Student: The target is a DUF2442 domain-containing protein from Hymenobacter qilianensis, possibly a single domain of it. The site is a stretch of beta strands and adjoining loops, and the design is a 79-residue minibinder.

The target sequence is: MATITKVTVSLTMLNVFLSDNTVKPFFYTQPLATFLYTATPQQRENWDIQDKGRAVVWPDLGQSLGSSS

The starting binder is: SEEEKEEFKQKIAEELMEEVARLVGSGLSDREIRRRIRNFIREKLRGAREVGLTDEEIEVFREDLLQAAREYVEFLKAQ

Predicted starting complex, target first:
């Protein structure tokens, strides 16, 4: 079961890096990442890995993504 | 439509990540990997205007793809 090791944020997309050495891109206009659409660059970069890689959270936005996606 | 643009961008981003993984495992030099990534992105973006991306949207996306590829190369090398 793949877990999240880190994310990177760019101008248009979130890249979720996984423990199986793959990466999943999510554009900010997509439902899973839409909460990042109106966020500032600083807010987008303020993320933290939680639950042993089962989630990534953005405390400033009160949002999270799970690794099961 | 916005849906068509998103599908186009998603497909390219996914294909790029697969290509980066292939290139990093191939024994090529870092310089050659970067050259191949740049060329791959250029070729994949040839259809961008046809799905409705503006020149500005294409340039932003190109830069994001280049950065994502560099980050993924570094991630793979750290493993």
């Amino acid at each position: 079961m793949a877990t999240i090791t880190k994310v990177t944020v760019s101008l248009t997309m979130l890249n979720v890096f996984l423990s199986d050495n793959t990466v999943k891109p999510f554009f900010y206009t997509q439902p899973l990442a839409t909460f990042l659409y109106t966020a500032t660059p600083q807010q987008r970069e303020n993320w933290d890995i939680q639950d042993k890689g089962r989630a990534v959270v953005w405390p400033d936005l009160g949002q999270s993504l799970g690794s099961s996606s | 439509s916005e849906e068509e643009k998103e599908e186009f961008k998603q497909k390219i981003a996914e294909e790029l990540m697969e290509e980066v993984a292939r290139l990093v495992g191939s024994g090529l030099s870092d310089r050659e990997i970067r050259r191949r990534i740049r060329n791959f992105i250029r070729e994949k973006l040839r259809g961008a205007r046809e799905v409705g991306l503006t020149d500005e949207e294409i340039e932003v996306f190109r830069e994001d793809l280049l950065q994502a590829a560099r980050e993924y190369v570094e991630f793979l090398k750290a493993q």

How do they meet?

Tutor: Every structure and binding outcome here is a computer prediction, with nothing measured. The binder's first helix lies against target Val23, Pro25, Phe27, Thr29 and Gln30. Its third helix runs from the target loop of Ser10, Leu11 and Thr12 across Thr8 to Phe17 and Asn21. Each variant is built on and compared with the best design so far, the reference.

Student: In the first helix, binder Glu6 hydrogen-bonds to target Thr29, while the terminal Gln79 rests on target Asn21. What do Glu6Asn and Gln79Tyr do?

Tutor: Together they are predicted to diminish binding, so the reference stays. Asn6 keeps the bond and binder Phe75 gains target Thr5, but Tyr79 only grazes Asn21. That lost packing may matter, though neither substitution is isolated.

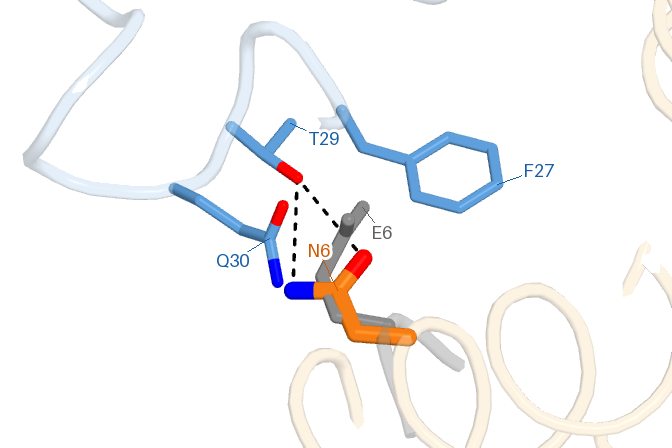
Glu6Asn near target Phe27, Thr29 and Gln30, with the old side chain gray, the new one orange and target residues blue. Each close-up shows one of several predicted models, with close polar atoms joined by dashes; some don't hold up in repeat predictions, and the text doesn't count them.

Student: In the third helix, Glu71 packs against and hydrogen-bonds to target Thr8, and Phe75 lies on target Phe17 and Asn21. What about Glu71Leu with Phe75Ile?

Tutor: The calculation strongly disfavors this variant, and it is dropped. No reliable bound arrangement emerges. Losing the hydrogen bond, the aromatic ring or both could be responsible.

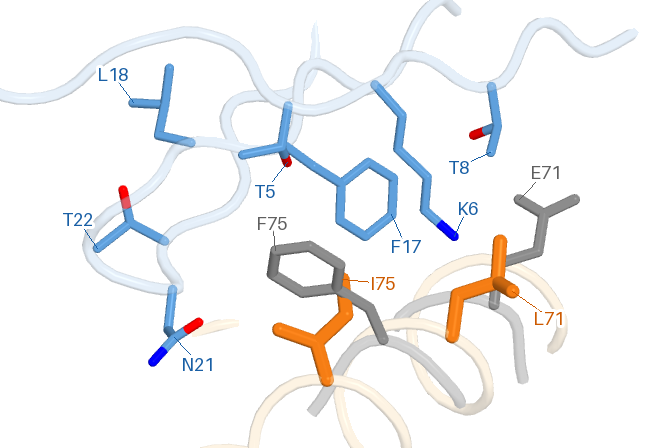
Glu71Leu and Phe75Ile with target Thr8, Phe17 and Asn21.

Student: Val60, earlier in that helix, touches target Leu11. How does Val60Ile fare?

Tutor: It is predicted to boost binding and becomes the reference. Ile60 meets the same leucine, and its extra carbon may fill that hydrophobic contact more fully.

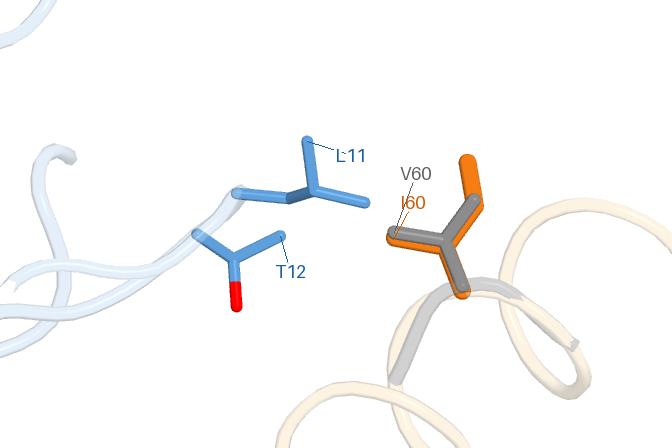
Val60Ile beside target Leu11 and Thr12.

Student: Binder Phe61 sits against target Phe27, and Phe75 against target Phe17 and Asn21. What happens with Phe61Tyr and Phe75Arg?

Tutor: The pair is predicted to destabilize the complex severely and is discarded. The binder cannot be placed with confidence. Both substitutions put polar groups where phenyl rings meet aromatic partners, so either might be costly.

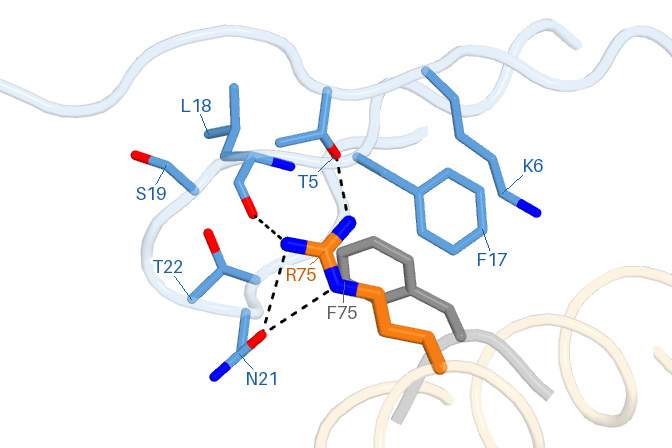
Phe75Arg near target Thr5, Phe17 and Asn21.

Student: Leu76, late in the third helix, contacts target Asn21. And Leu76Glu?

Tutor: It is computed to be highly unfavorable, so leucine stays. There is no trustworthy bound structure to inspect, but a charge may be poorly accommodated beside binder Tyr72 and Phe75.

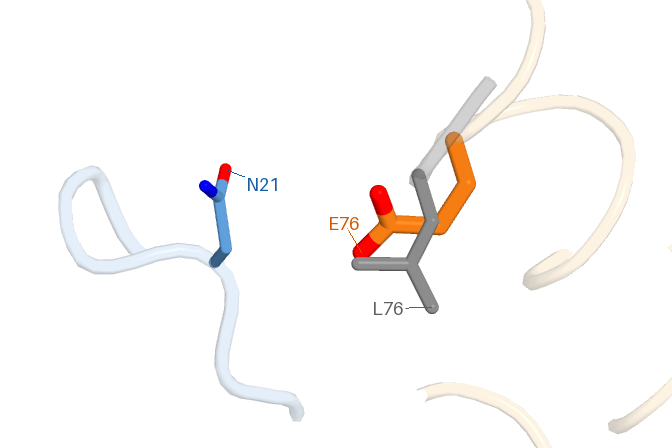
Leu76Glu beside target Asn21.

Student: Binder Gln10 touches target Phe27 and hydrogen-bonds to Gln30, while Glu71 engages target Thr8. What if Gln10Asn and Glu71Asp shorten both?

Tutor: That is predicted to be neutral, and the reference is unchanged. Asn10 still touches Phe27 but loses the Gln30 bond. Asp71 keeps both packing and bonding with Thr8, suggesting that a shorter acid can reach it.

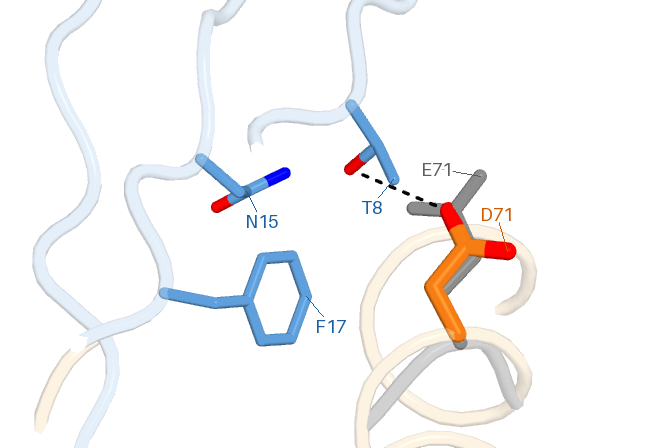
Glu71Asp with target Thr8, Asn15 and Phe17.

Student: Binder Ile60 leans on target Leu11. What does Ile60Lys do?

Tutor: It is predicted to be deleterious, so isoleucine remains. Lys60 still reaches Leu11, so the contacts alone do not explain this. A flexible, charged chain may suit leucine less than a branched hydrocarbon does.

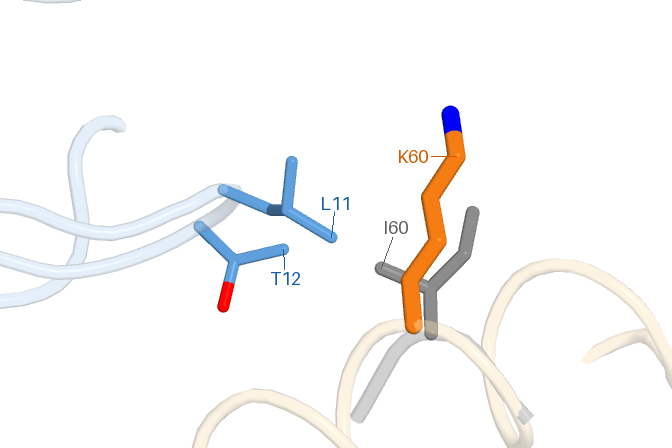
Ile60Lys beside target Leu11 and Thr12.

Student: In the first helix, Glu2 has no lasting target contact, and Met17 touches target Val23. How about Glu2Gln with Met17Phe?

Tutor: The calculation favors them, and both enter the reference. Gln2 just brushes target Thr29, while the binder's new Phe17 covers target Val23 and Pro25. A broad ring on that nonpolar patch is a plausible cause, though removing a charge at position 2 could contribute.

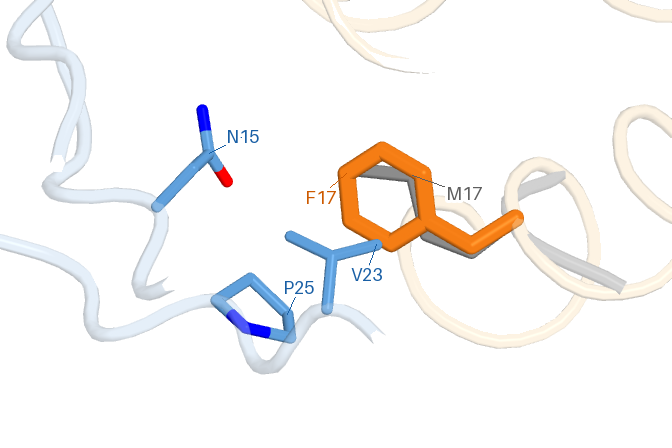
Met17Phe with target Asn15, Val23 and Pro25.

Student: Asp64, in the third helix, nestles against target Ser10, Leu11 and Thr12, bonding to the serine and threonine hydroxyls and the backbone of Leu11 and Thr12. What about Asp64Glu?

Tutor: It is predicted to stabilize the complex and is carried forward. Glu64 keeps the hydroxyl and Thr12 backbone bonds, but gives up the Leu11 backbone bond and Ser10 packing. Binder Phe17 gains target Asn15, while Gln10 and Ile60 ease off target Phe27 and Leu11, respectively. The contacts offer no clear explanation; perhaps the longer acid lets the helices settle differently.

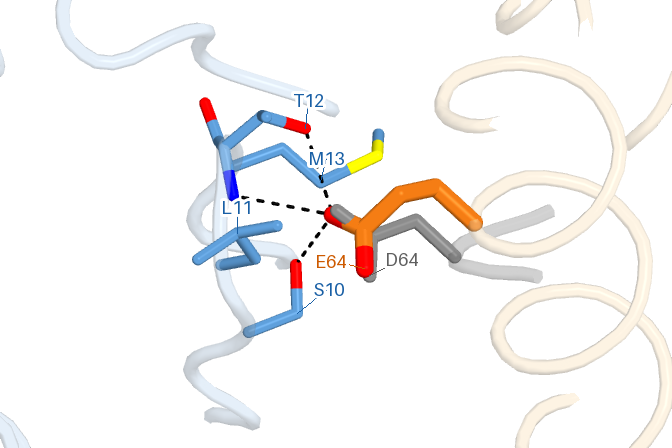
Asp64Glu at target Ser10, Leu11 and Thr12.

Student: Binder Tyr72 lies on target Phe17, Thr22 and Val23 and bonds to the backbone of Asn21, which binder Leu76 now only skims. What follows from Tyr72Phe and Leu76Gln?

Tutor: They are predicted to diminish binding and are set aside. Phe72 contacts target Phe17, Asn21 and Val23 but cannot make the bond. Gln76 still skims Asn21, while binder Phe75 and Gln79 lose their packing there and Phe75 picks up target Lys6. A looser fit around Asn21 may be the cost.

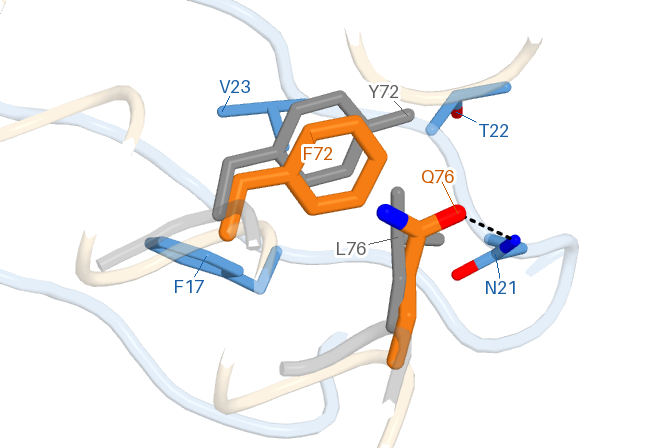
Tyr72Phe and Leu76Gln with target Phe17, Asn21, Thr22 and Val23.

Student: Binder Ile60 now lightly touches target Leu11 and Thr12, while Glu64 packs against both and bonds to Ser10 and Thr12. What of Ile60Val with Glu64Ser?

Tutor: This variant is computed to be very unfavorable and is not kept. Val60 contacts Leu11, but Ser64 holds only Thr12, and the first helix loses contacts with target Pro25 and Asn15. Serine is probably too short to span the loop, though the return to valine may also count.

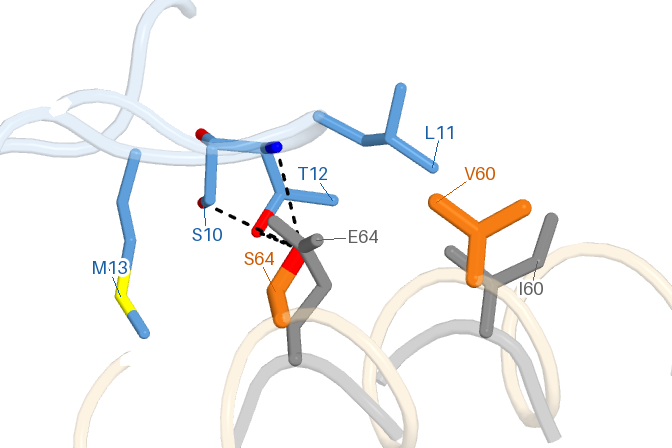
Ile60Val and Glu64Ser at target Ser10, Leu11 and Thr12.

Student: Binder Tyr72 bonds to the target's Asn21 backbone, and Phe75 now touches target Thr5, Phe17 and Asn21. What if Tyr72Phe comes with Phe75His?

Tutor: Predicted binding is about the same, so the reference holds. Phe72 again lacks the bond, His75 lies on target Lys6 and Phe17, and binder Gln79 leaves Asn21. Histidine's flat ring may stand in for phenylalanine. The tyrosine hydroxyl seems dispensable here, which casts suspicion on Leu76Gln in the earlier pair.

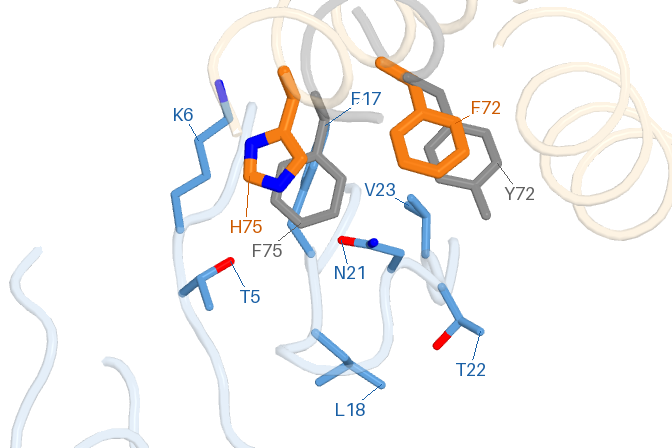
Tyr72Phe and Phe75His with target Lys6, Phe17, Asn21 and Val23.

Student: Ala21, in the binder's first helix, makes no consistent contact with the target. And Ala21Arg?

Tutor: The substitution is predicted to be neutral and is not adopted. Arg21 only grazes target Asp20, Asn21 and Thr22, apparently without forming a firm salt bridge.

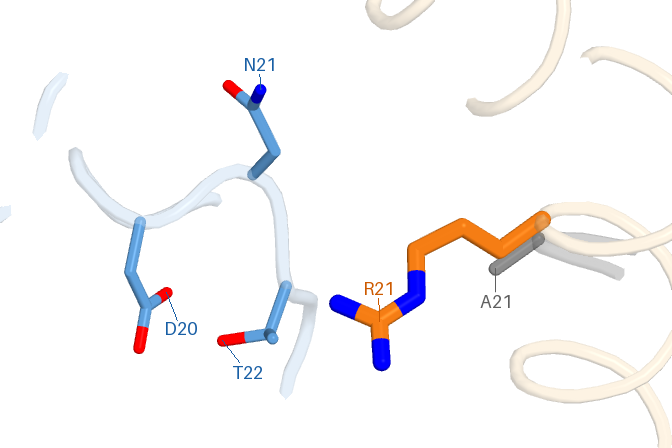
Ala21Arg near target Asp20, Asn21 and Thr22.

Student: What does Phe75Leu do alone, replacing the ring that meets target Thr5, Phe17 and Asn21?

Tutor: It is predicted to diminish binding sharply, so phenylalanine stays. The binder's placement becomes uncertain. Hydrophobicity alone seems insufficient: variants with leucine, isoleucine or arginine here all fare badly, while the one with histidine holds level, pointing to a need for an aromatic ring.

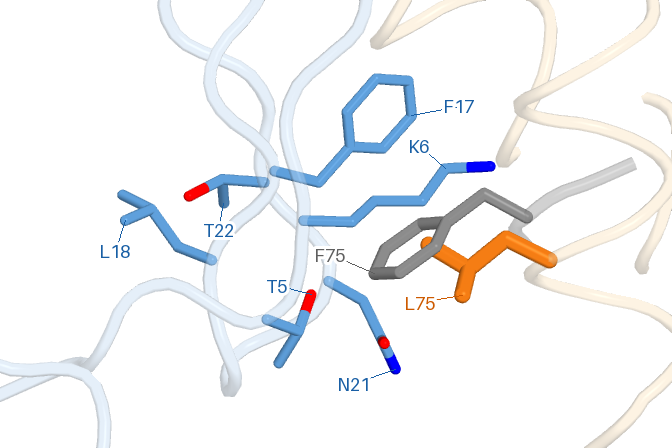
Phe75Leu with target Thr5, Phe17 and Asn21.

Student: Binder Gln10 bonds to target Gln30 and the Pro25 backbone, and Gln79 rests on target Asn21. How do Gln10Tyr and Gln79Tyr fare?

Tutor: They are strongly disfavored by the calculation and left behind. Tyr10 spreads over target Pro25, Phe26 and Phe27, bonding to Gln30 and the Phe27 backbone, while Tyr79 moves to target Thr5. Yet binder Ala13, Phe17 and Glu64 lose packing with target Phe27, Asn15 and Thr12, respectively. The added bulk may gain local contacts at the expense of the overall fit.

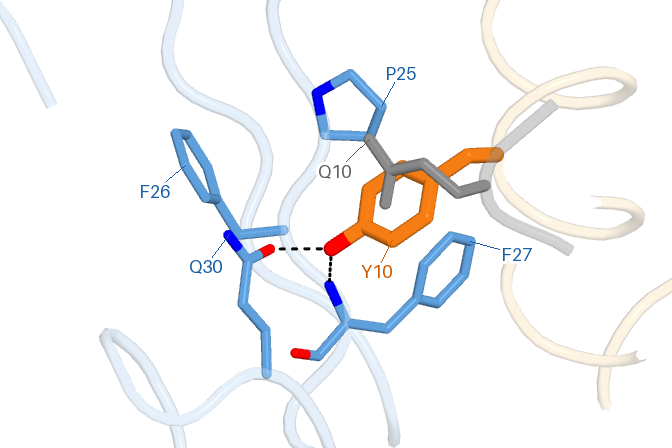
Gln10Tyr with target Pro25, Phe26, Phe27 and Gln30.

Student: Binder Glu6 bonds to target Thr29, and Gln10 to target Gln30 and the Pro25 backbone. What about Glu6Asn with Gln10Ser?

Tutor: This pair is predicted to be beneficial and makes the new reference. Asn6 bonds to Thr29's side chain and backbone and packs against Thr29 and Gln30. Ser10 keeps only the Gln30 bond, and binder Gln2 now bonds to and rests on Thr29. Binder Phe17 and Phe75 lose target Asn15 and Thr5, respectively. Shorter side chains may let the helix approach this loop. Since Glu6Asn is disfavored alongside Gln79Tyr, the accompanying substitution seems to matter.

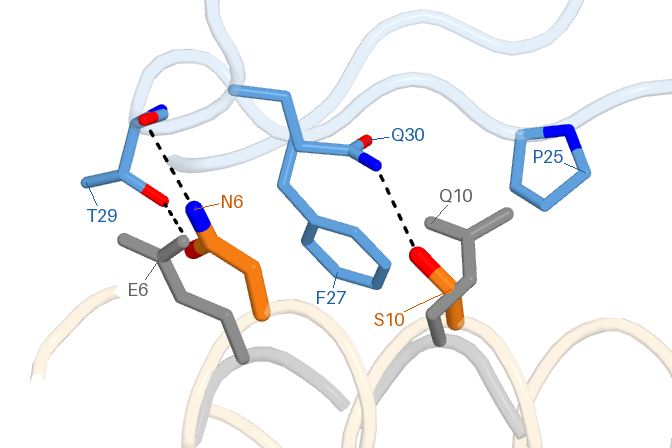
Glu6Asn and Gln10Ser with target Pro25, Phe27, Thr29 and Gln30.

Student: Binder Ala21 still has no regular partner, and Glu64 bonds to target Ser10 and Thr12. What do Ala21Arg and Glu64Asp do?

Tutor: They are predicted to destabilize the complex, so neither is kept. Arg21 brushes target Asn21 and Thr22, Asp64 recovers its original contacts, and binder Ile60 regains target Leu11. Because Ala21Arg alone is neutral earlier, the shorter acid is the likelier cause, despite its extra contacts.

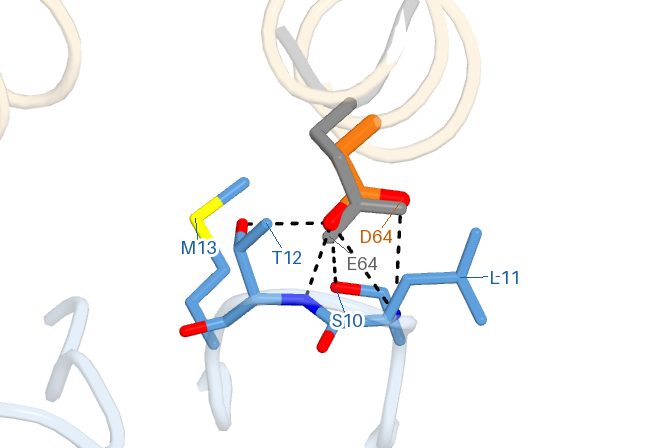
Glu64Asp at target Ser10, Leu11 and Thr12.

Student: Which design comes out best overall?

Tutor: The one carrying Glu2Gln, Glu6Asn, Gln10Ser, Met17Phe, Val60Ile and Asp64Glu. It is predicted to bind far better than the starting design, with a confidently modelled interface.

Its sequence is: SQEEKNEFKSKIAEELFEEVARLVGSGLSDREIRRRIRNFIREKLRGAREVGLTDEEIEIFREELLQAAREYVEFLKAQ

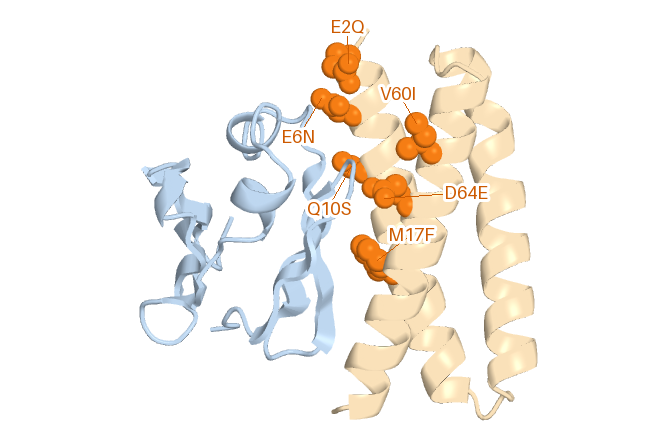
The whole final complex, with the target pale blue, the binder pale orange and side chains that differ from the start as orange spheres.

Student: So what does this target want from a binder?

Tutor: On the first helix, the predictions favor uncharged polar residues facing target Thr29 and Gln30: Gln2 with the compact Asn6 and Ser10. Further along, binder Ala13 and Phe17 cover the nonpolar strip of target Val23, Pro25 and Phe27, helped by binder Lys9, Glu14 and the third helix's Phe61. The first helix's gains come in pairs, so individual credit is uncertain.

On the third helix, they favor isoleucine at 60 near target Leu11 and glutamate at 64 for target Ser10 and Thr12. Either acid at 71 seems to serve target Thr8. Aromatic rings at 72 and 75 suit target Phe17 and Asn21, with leucine beside them at 76.

They disfavor lysine at 60, shorter side chains at 64, loss of the ring at 75, polar replacements at 76, especially glutamate, and bulky tyrosines together at 10 and 79.